The target is a ferrous iron transporter FeoA-like domain-containing protein from unclassified Candidatus Altiarchaeales.

Target sequence: MEISLRELKVGQEGMVTKIVAGGGHGMGHGAAKRLKDMGVRIGKNVRMVASQPIGGPIVIEIDGRRTAIGRGRAAKIYVEV

Starting binder sequence: SRFRIAFDDDDSPAEFASLIRLALREAGATRRVKRPLKGIIAKLSKSTDKDDRRKLMEEAEKLIASQ

Here is the predicted structure of the unmutated complex.
Amino acid sequence: MEISLRELKVGQEGMVTKIVAGGGHGMGHGAAKRLKDMGVRIGKNVRMVASQPIGGPIVIEIDGRRTAIGRGRAAKIYVEV
Amino acid sequence: SRFRIAFDDDDSPAEFASLIRLALREAGATRRVKRPLKGIIAKLSKSTDKDDRRKLMEEAEKLIASQ
């Protein structure tokens, strides 16, 4: 089942399956490269560390490192659960 | 040892502040970084330049990671 990264529950894990790079919308010139450099890549396991019920930023863990991600970017990342 | 912040260029000042606050909470807040981060949040609310905002967020990331 593929869901948006924002929909992972705290403690839940998923594998990154899709990263939507909008043409200039919400994924600026360095944004996609910055995500890849942080380890957010297709095939990677991700765990939700912190999330809020009504939106806002999240914290995830990939390869033992924590990353805070804004709502706009989190909405463009999809995971298989 | 490493804490990263992946922010959007289109985020509002309130969203930048929320990113910093959540990252600080999850990293564990100390007195040493709280005041400088408050200053960064205030500067973000007044900034009109994308390069300035990016530098401020990178500074915030470094402060949080330094704890």

All structures and binding changes described here are computational predictions rather than measurements.

In the design combining R2K, F7L and D9E, predicted recognition of the target is far poorer than in the starting binder. The binder's Arg2 lies against the like-charged target Arg65, whereas Lys2 makes a backbone hydrogen bond with target Arg66. Leu7 keeps the backbone bond that Phe7 makes to target Arg73, and Glu9 only grazes the target. Elsewhere, the binder's Ile5 loses a hydrogen bond to target Arg34, and its Ala6 loses contact with target Ile69. No single replacement can be blamed, and the starting binder remains the best design so far.

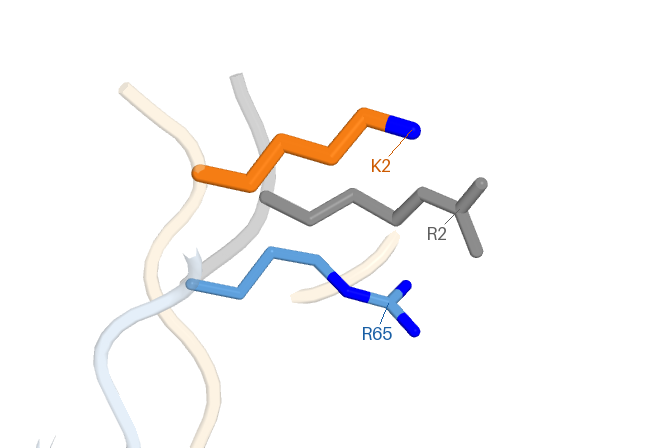
R2K beside target Arg65, with the old side chain in gray, the new one in orange and target residues in blue. Each close-up shows one of several predicted models, with close polar atoms joined by dashes; the text counts only contacts that most of the models share.

With A6R, D8L and L22F together, predicted binding deteriorates sharply, and no reliable bound arrangement emerges. Originally, the binder's strand residues Ala6 and Asp8 rest on target Met38 and Ile69 and on target Arg73, respectively, while its Leu22 covers target Pro57, Ile58 and Val59. An arginine at position 6 might be repelled by the target's nearby arginines, but the three effects cannot be separated. None is kept.

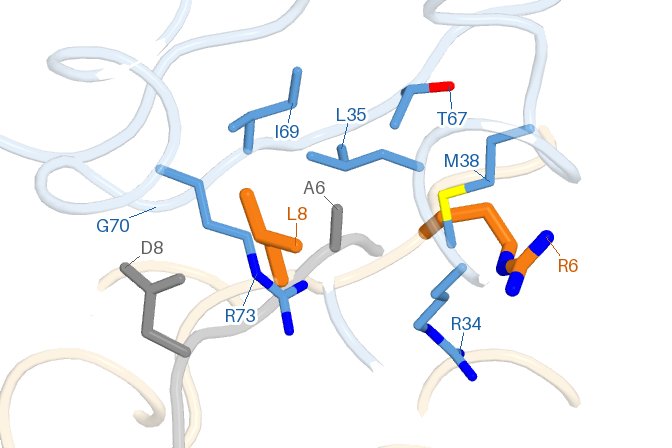
A6R and D8L laid onto the earlier pose, near target Arg34, Met38, Ile69 and Arg73.

When L19A is modeled, the complex is greatly destabilized. Leu19, in the binder's first helix, spans target Pro57, Ala68 and Ile69, but alanine reaches only Pro57. The binder's Glu26 also loses its packing on target Ala50 and Val59. The leucine probably seats the helix on this nonpolar surface, and it stays.

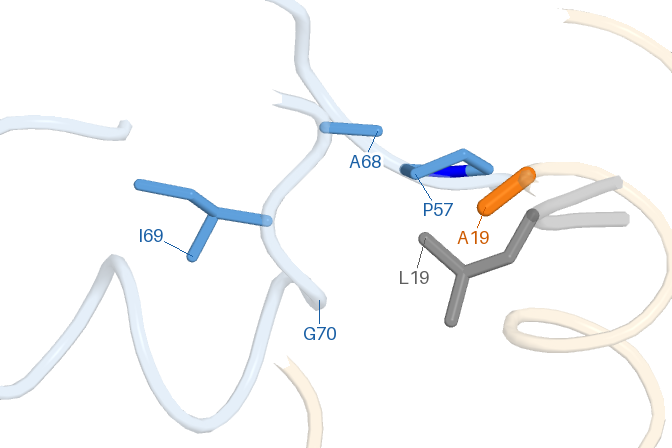
L19A with target Pro57, Ala68, Ile69 and Gly70.

When F3Y is introduced into the best design so far, predicted binding declines. The binder's loop residue Phe3 lies against target Val59 and Arg66, while tyrosine retains only Arg66. The added hydroxyl may be poorly suited to the nonpolar valine, and Phe3 is retained.

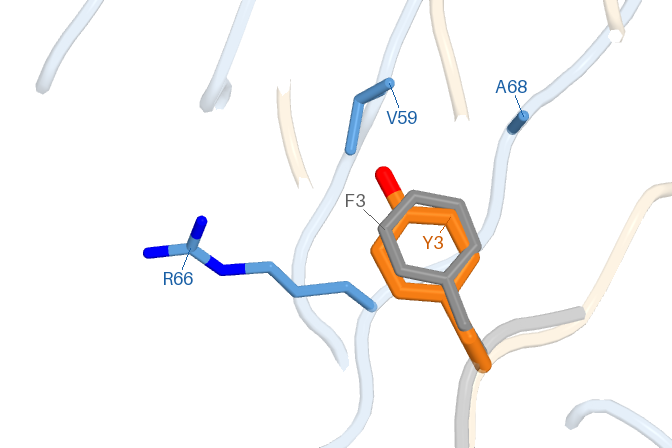
F3Y with target Val59, Arg66 and Ala68.

Once A6D, S18A and P36K are introduced, the binder is predicted to be neither tighter nor weaker. Asp6 gains a salt bridge with target Arg73 and keeps the backbone bond to target Ala68, but loses the one to Gly70, so gain and loss may cancel. Ala18 touches target Pro57 as serine does, and binder position 36 has no lasting target contact in either form. The set is not adopted.

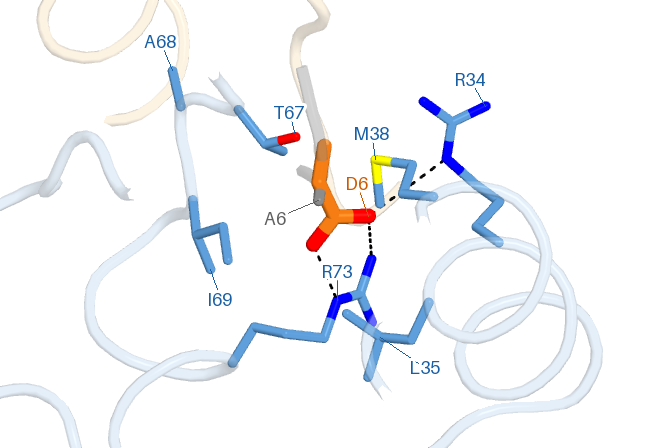
A6D with target Met38, Ala68, Ile69 and Arg73.

In the design with S18A alone, predicted recognition about equals that of the best design so far. Either side chain rests on target Pro57 from the binder's first helix, suggesting that the hydroxyl contributes little. The binder's Ile5 and Glu61 lose their bonds to target Arg34 at no evident cost. Ser18 stays.

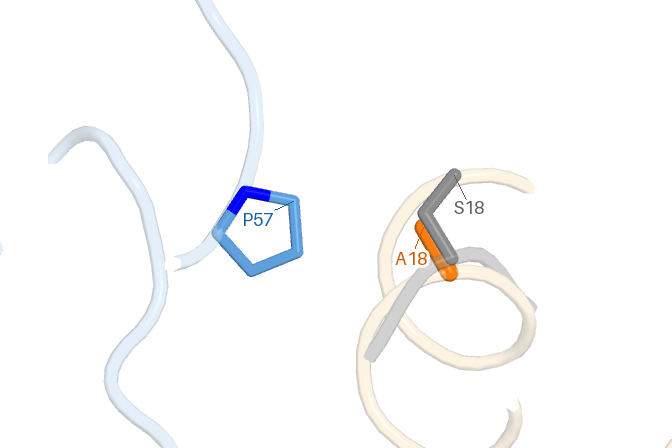
S18A beside target Pro57.

With I5Q, computed binding deteriorates severely, and the binder has no dependable placement. Ile5 bonds to target Arg34 through its backbone, which glutamine could also do, so the contacts do not explain the loss. The branched, nonpolar isoleucine may support the binder's strand, and it is kept.

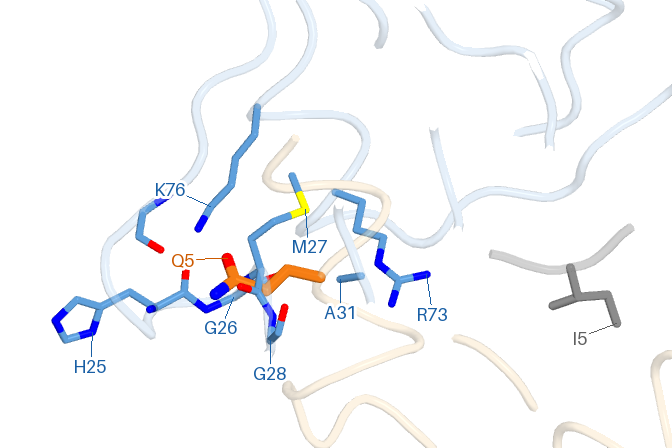
I5Q laid onto the earlier pose, near target Gly26, Met27, Gly28 and Arg73.

When D8Q is modeled, the stability of the complex is essentially unaffected. Gln8 lies against target Arg73, as Asp8 does, and also reaches target Ala31. A negative charge here seems dispensable in this design, but the replacement offers no advantage and is not carried forward.

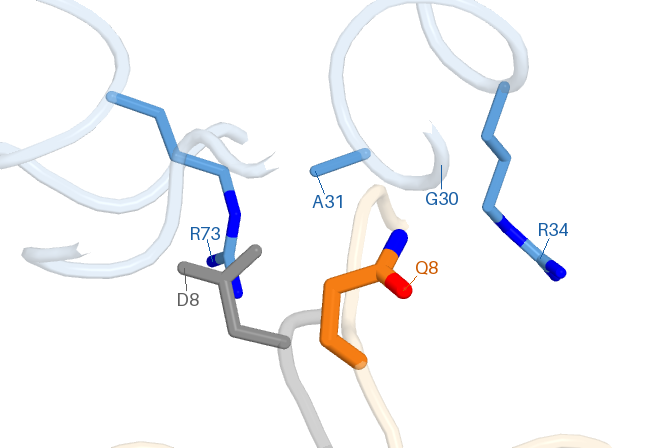
D8Q with target Ala31 and Arg73, the old binder laid onto the new pose.

When I5Q, D8W and E15W are introduced together, predicted binding declines steeply, with no credible pose. The tryptophans replace the binder's Asp8, which touches target Arg73, and Glu15, which forms a salt bridge with target Arg71. Since I5Q alone has a similar effect, little can be learned about either tryptophan. All three are discarded.

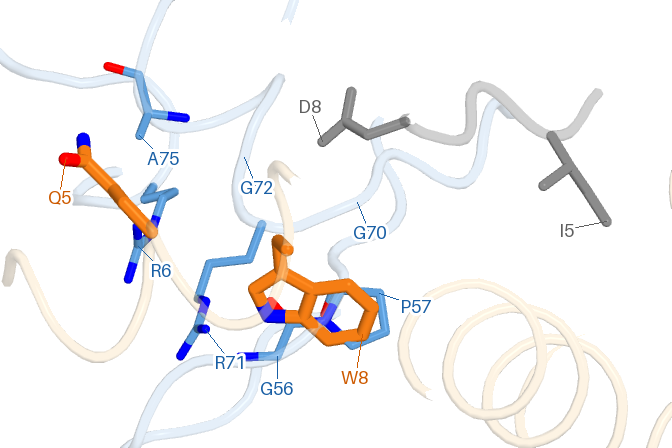
D8W and I5Q laid onto the earlier pose, with target Pro57, Gly70, Arg71 and Gly72.

Once F7L, E15M and L19R are introduced, the binder is predicted to be far weaker and finds no convincing position on the target. Met15 cannot form the salt bridge with target Arg71, and Arg19 would bring a charge to the nonpolar patch at target Pro57, Ala68 and Ile69. Either could contribute, as could the loss of the binder's Phe7 ring. The starting binder is still the best design so far.

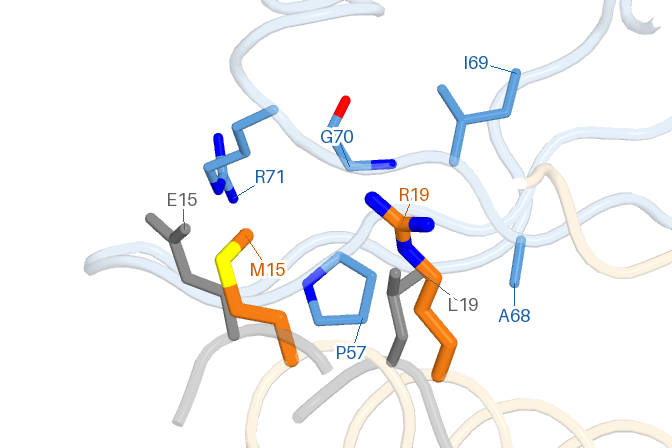
L19R and E15M with target Pro57, Ala68, Ile69 and Arg71.

In the I5Y design, predicted recognition is far poorer, again without a trustworthy pose. Tyrosine, like glutamine, lacks the compact branched shape of the binder's Ile5. That shape may matter more than its backbone bond to target Arg34, and isoleucine stays.

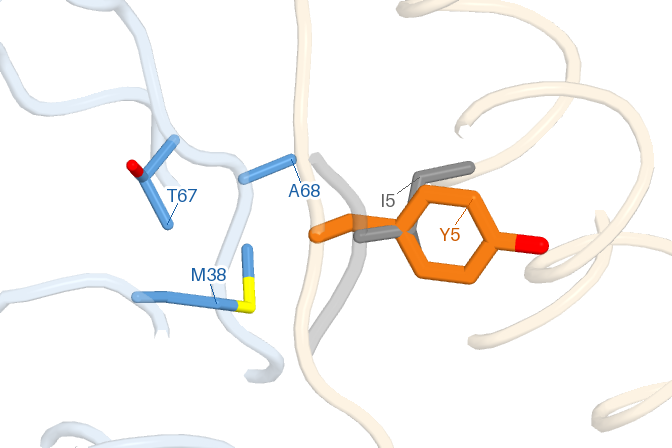
I5Y near target Met38, Thr67 and Ala68.

With A6E, E15D and E26V, predicted binding improves over the best design so far. Glu6 preserves both backbone bonds to target Ala68 and Gly70, lies against target Leu35 and Met38, and forms salt bridges with target Arg34 and Arg73. Its extra length may let it pair charges without straining the strand, as aspartate perhaps could not. Asp15 touches target Arg71 without the former salt bridge, and Val26 keeps target Val59 while giving up Ala50 and the bridge to Arg66. The binder's Leu22 now reaches target Ala50. Glu6 is a plausible source of the gain but is not isolated, and all three replacements are carried forward.

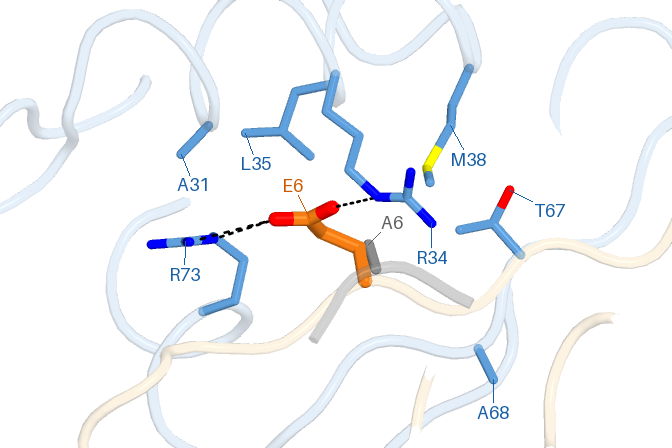
A6E with target Arg34, Leu35, Met38 and Arg73.

When D11L is modeled in this new background, the complex is strongly destabilized. The binder's loop residue Asp11 hydrogen-bonds to the backbone of target Gly72, which a leucine side chain cannot do. Leu11 makes no lasting contact, and a new salt bridge from the binder's Asp15 to target Arg71 does not compensate. Asp11 probably anchors the loop and is retained.

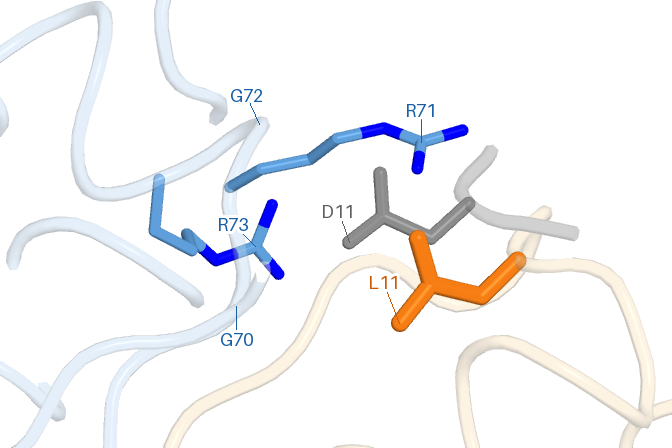
D11L with target Gly70, Arg71, Gly72 and Arg73.

When G39P is introduced, predicted binding improves. Neither glycine nor proline at this position in the binder's second helix makes a lasting target contact. The binder's Arg4 moves away from the like-charged target Arg34, and its Ile5 loses the bond to that residue, but these changes do not clearly explain the gain. Proline may act indirectly by restricting the backbone. This becomes the best design so far.

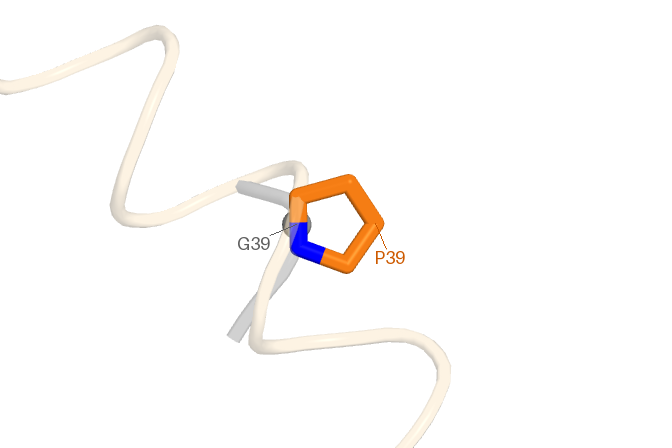
G39P, with no target residue close enough to be drawn.

Once D15F is introduced, the binder is predicted to be much weaker. Asp15 lies against target Arg71, whereas the ring settles on target Gly56, Pro57 and Gly70. Some contacts form elsewhere, but the binder's Asp8 loses target Gly72 and a salt bridge with Lys76, and its Phe3 loses target Ala68. The bulky ring appears to disturb the surrounding fit, so Asp15 stays.

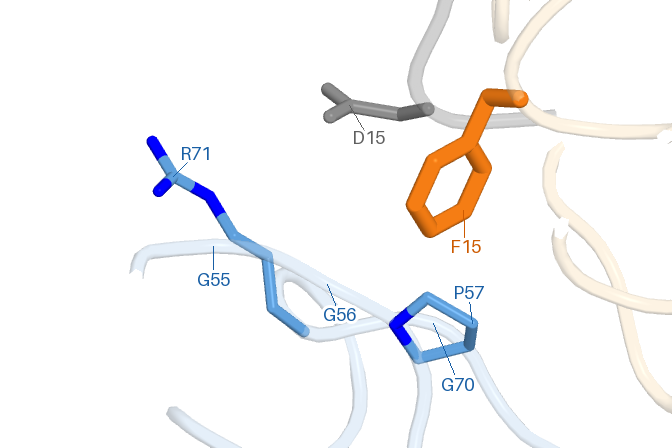
D15F with target Gly56, Pro57, Gly70 and Arg71.

With S18A in the present background, predicted recognition is about equal to that of the best design so far. Alanine again takes over the serine's contact with target Pro57, which seems to need no hydroxyl. The replacement is not kept.

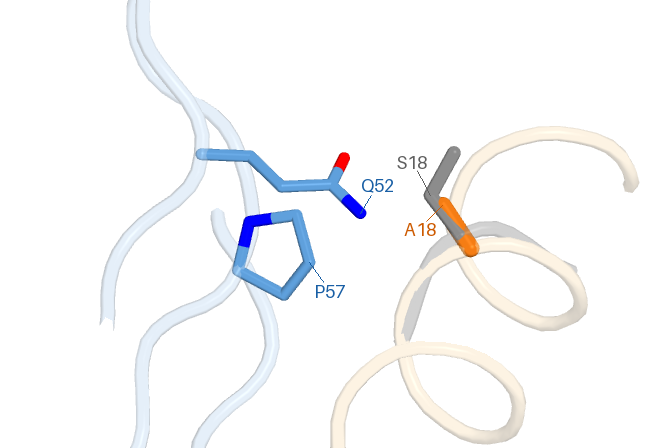
S18A with target Gln52 and Pro57.

With L22F alone, computed binding improves. The ring keeps the leucine's contacts with target Pro57, Ile58 and Val59 and also covers Ala50, Ser51 and Gln52, plausibly filling this strand surface more completely. The pose shifts: the binder's Glu6 gives up target Arg34 and Met38 and hydrogen-bonds to the backbone of target Val40, while its Phe7 loses the bond to target Arg73. The earlier loss with A6R and D8L therefore may have come from those replacements, although the background differs. Phe22 joins the best design so far.

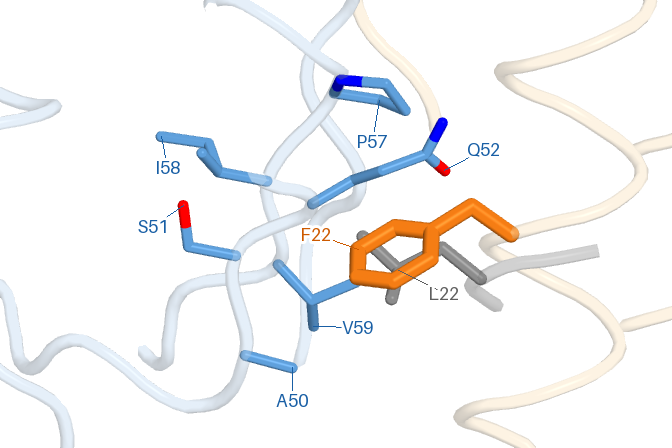
L22F with target Ala50, Ser51, Gln52, Pro57, Ile58 and Val59.

When F7Q is modeled, the complex is destabilized. The binder's Phe7 now rests on target Gly26 and shares a backbone hydrogen bond with it. Gln7 loses both and only brushes target Arg34 and Arg73, while the pose shifts and the binder's Glu6 lets go of target Val40. A flat ring probably suits the exposed glycine backbone, and Phe7 is kept.

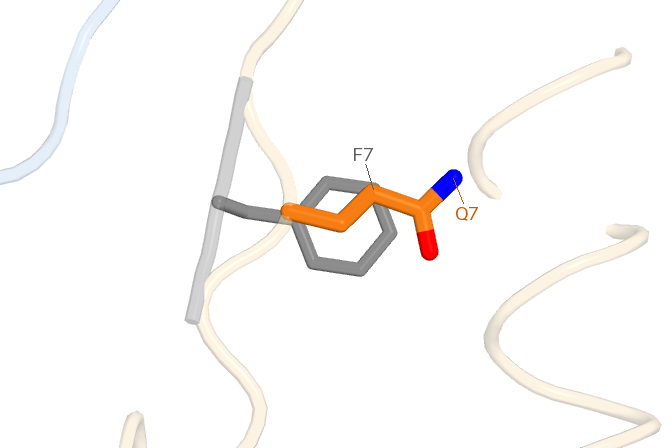
F7Q with the old binder laid onto the new pose and no target residue close enough to be drawn.

When S18A is introduced alongside Phe22, predicted binding holds steady. Serine now only skims target Pro57, and alanine makes similarly faint contact with target Gln52 and Pro57. The position appears peripheral, and Ser18 remains.

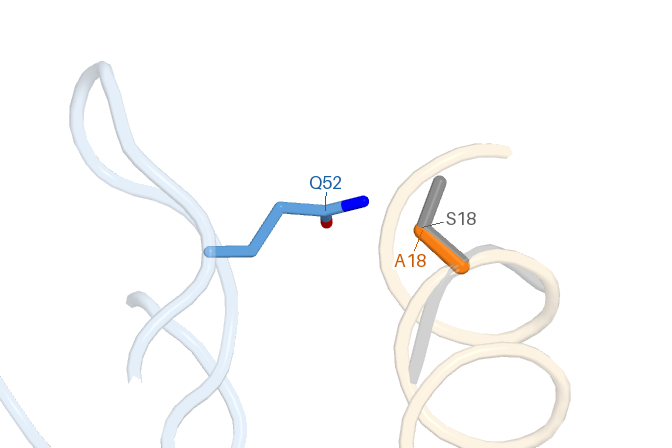
S18A near target Gln52.

The best design overall carries A6E, E15D, L22F, E26V and G39P, and is predicted to bind far better than the starting binder.

Final binder sequence: SRFRIEFDDDDSPADFASLIRFALRVAGATRRVKRPLKPIIAKLSKSTDKDDRRKLMEEAEKLIASQ

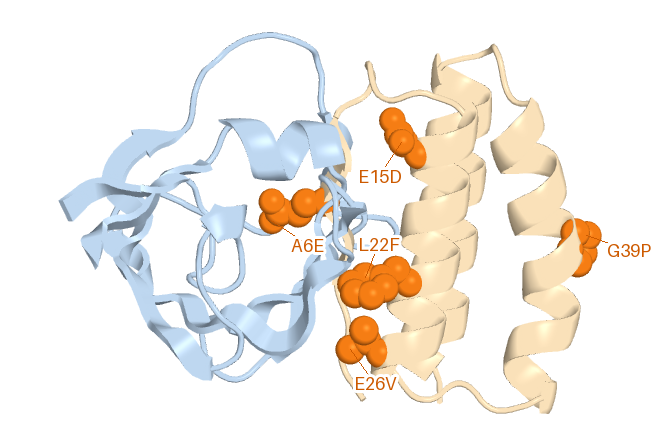
The whole final complex, with the target in pale blue, the binder in pale orange and side chains that differ from the start as orange spheres.

For this target, the predictions favor a binder strand whose positions 4 and 6 pair through the backbone with target Arg66, Ala68 and Gly70. Along and beside it, they favor phenylalanine at 3 against target Val59, isoleucine at 5, and phenylalanine at 7 over target Gly26. On the binder's helix, they favor large nonpolar side chains, with Leu19 on target Pro57, Ala68 and Ile69, and Phe22 reaching across to target Ala50 and Gln52.

Acidic binder residues suit the polar parts of the site: Asp11 bonds to the backbone of target Gly72, Asp15 lies by target Arg71, and Glu6 pairs with target Arg73, although Glu6 and Asp15 entered only as part of a set. Proline at 39 is favored without touching the target, and position 18 accepts serine or alanine. The predictions argue against shrinking Leu19, adding a hydroxyl to Phe3, placing glutamine or tyrosine at 5 or glutamine at 7, and exchanging Asp11 or Asp15 for a bulky nonpolar residue.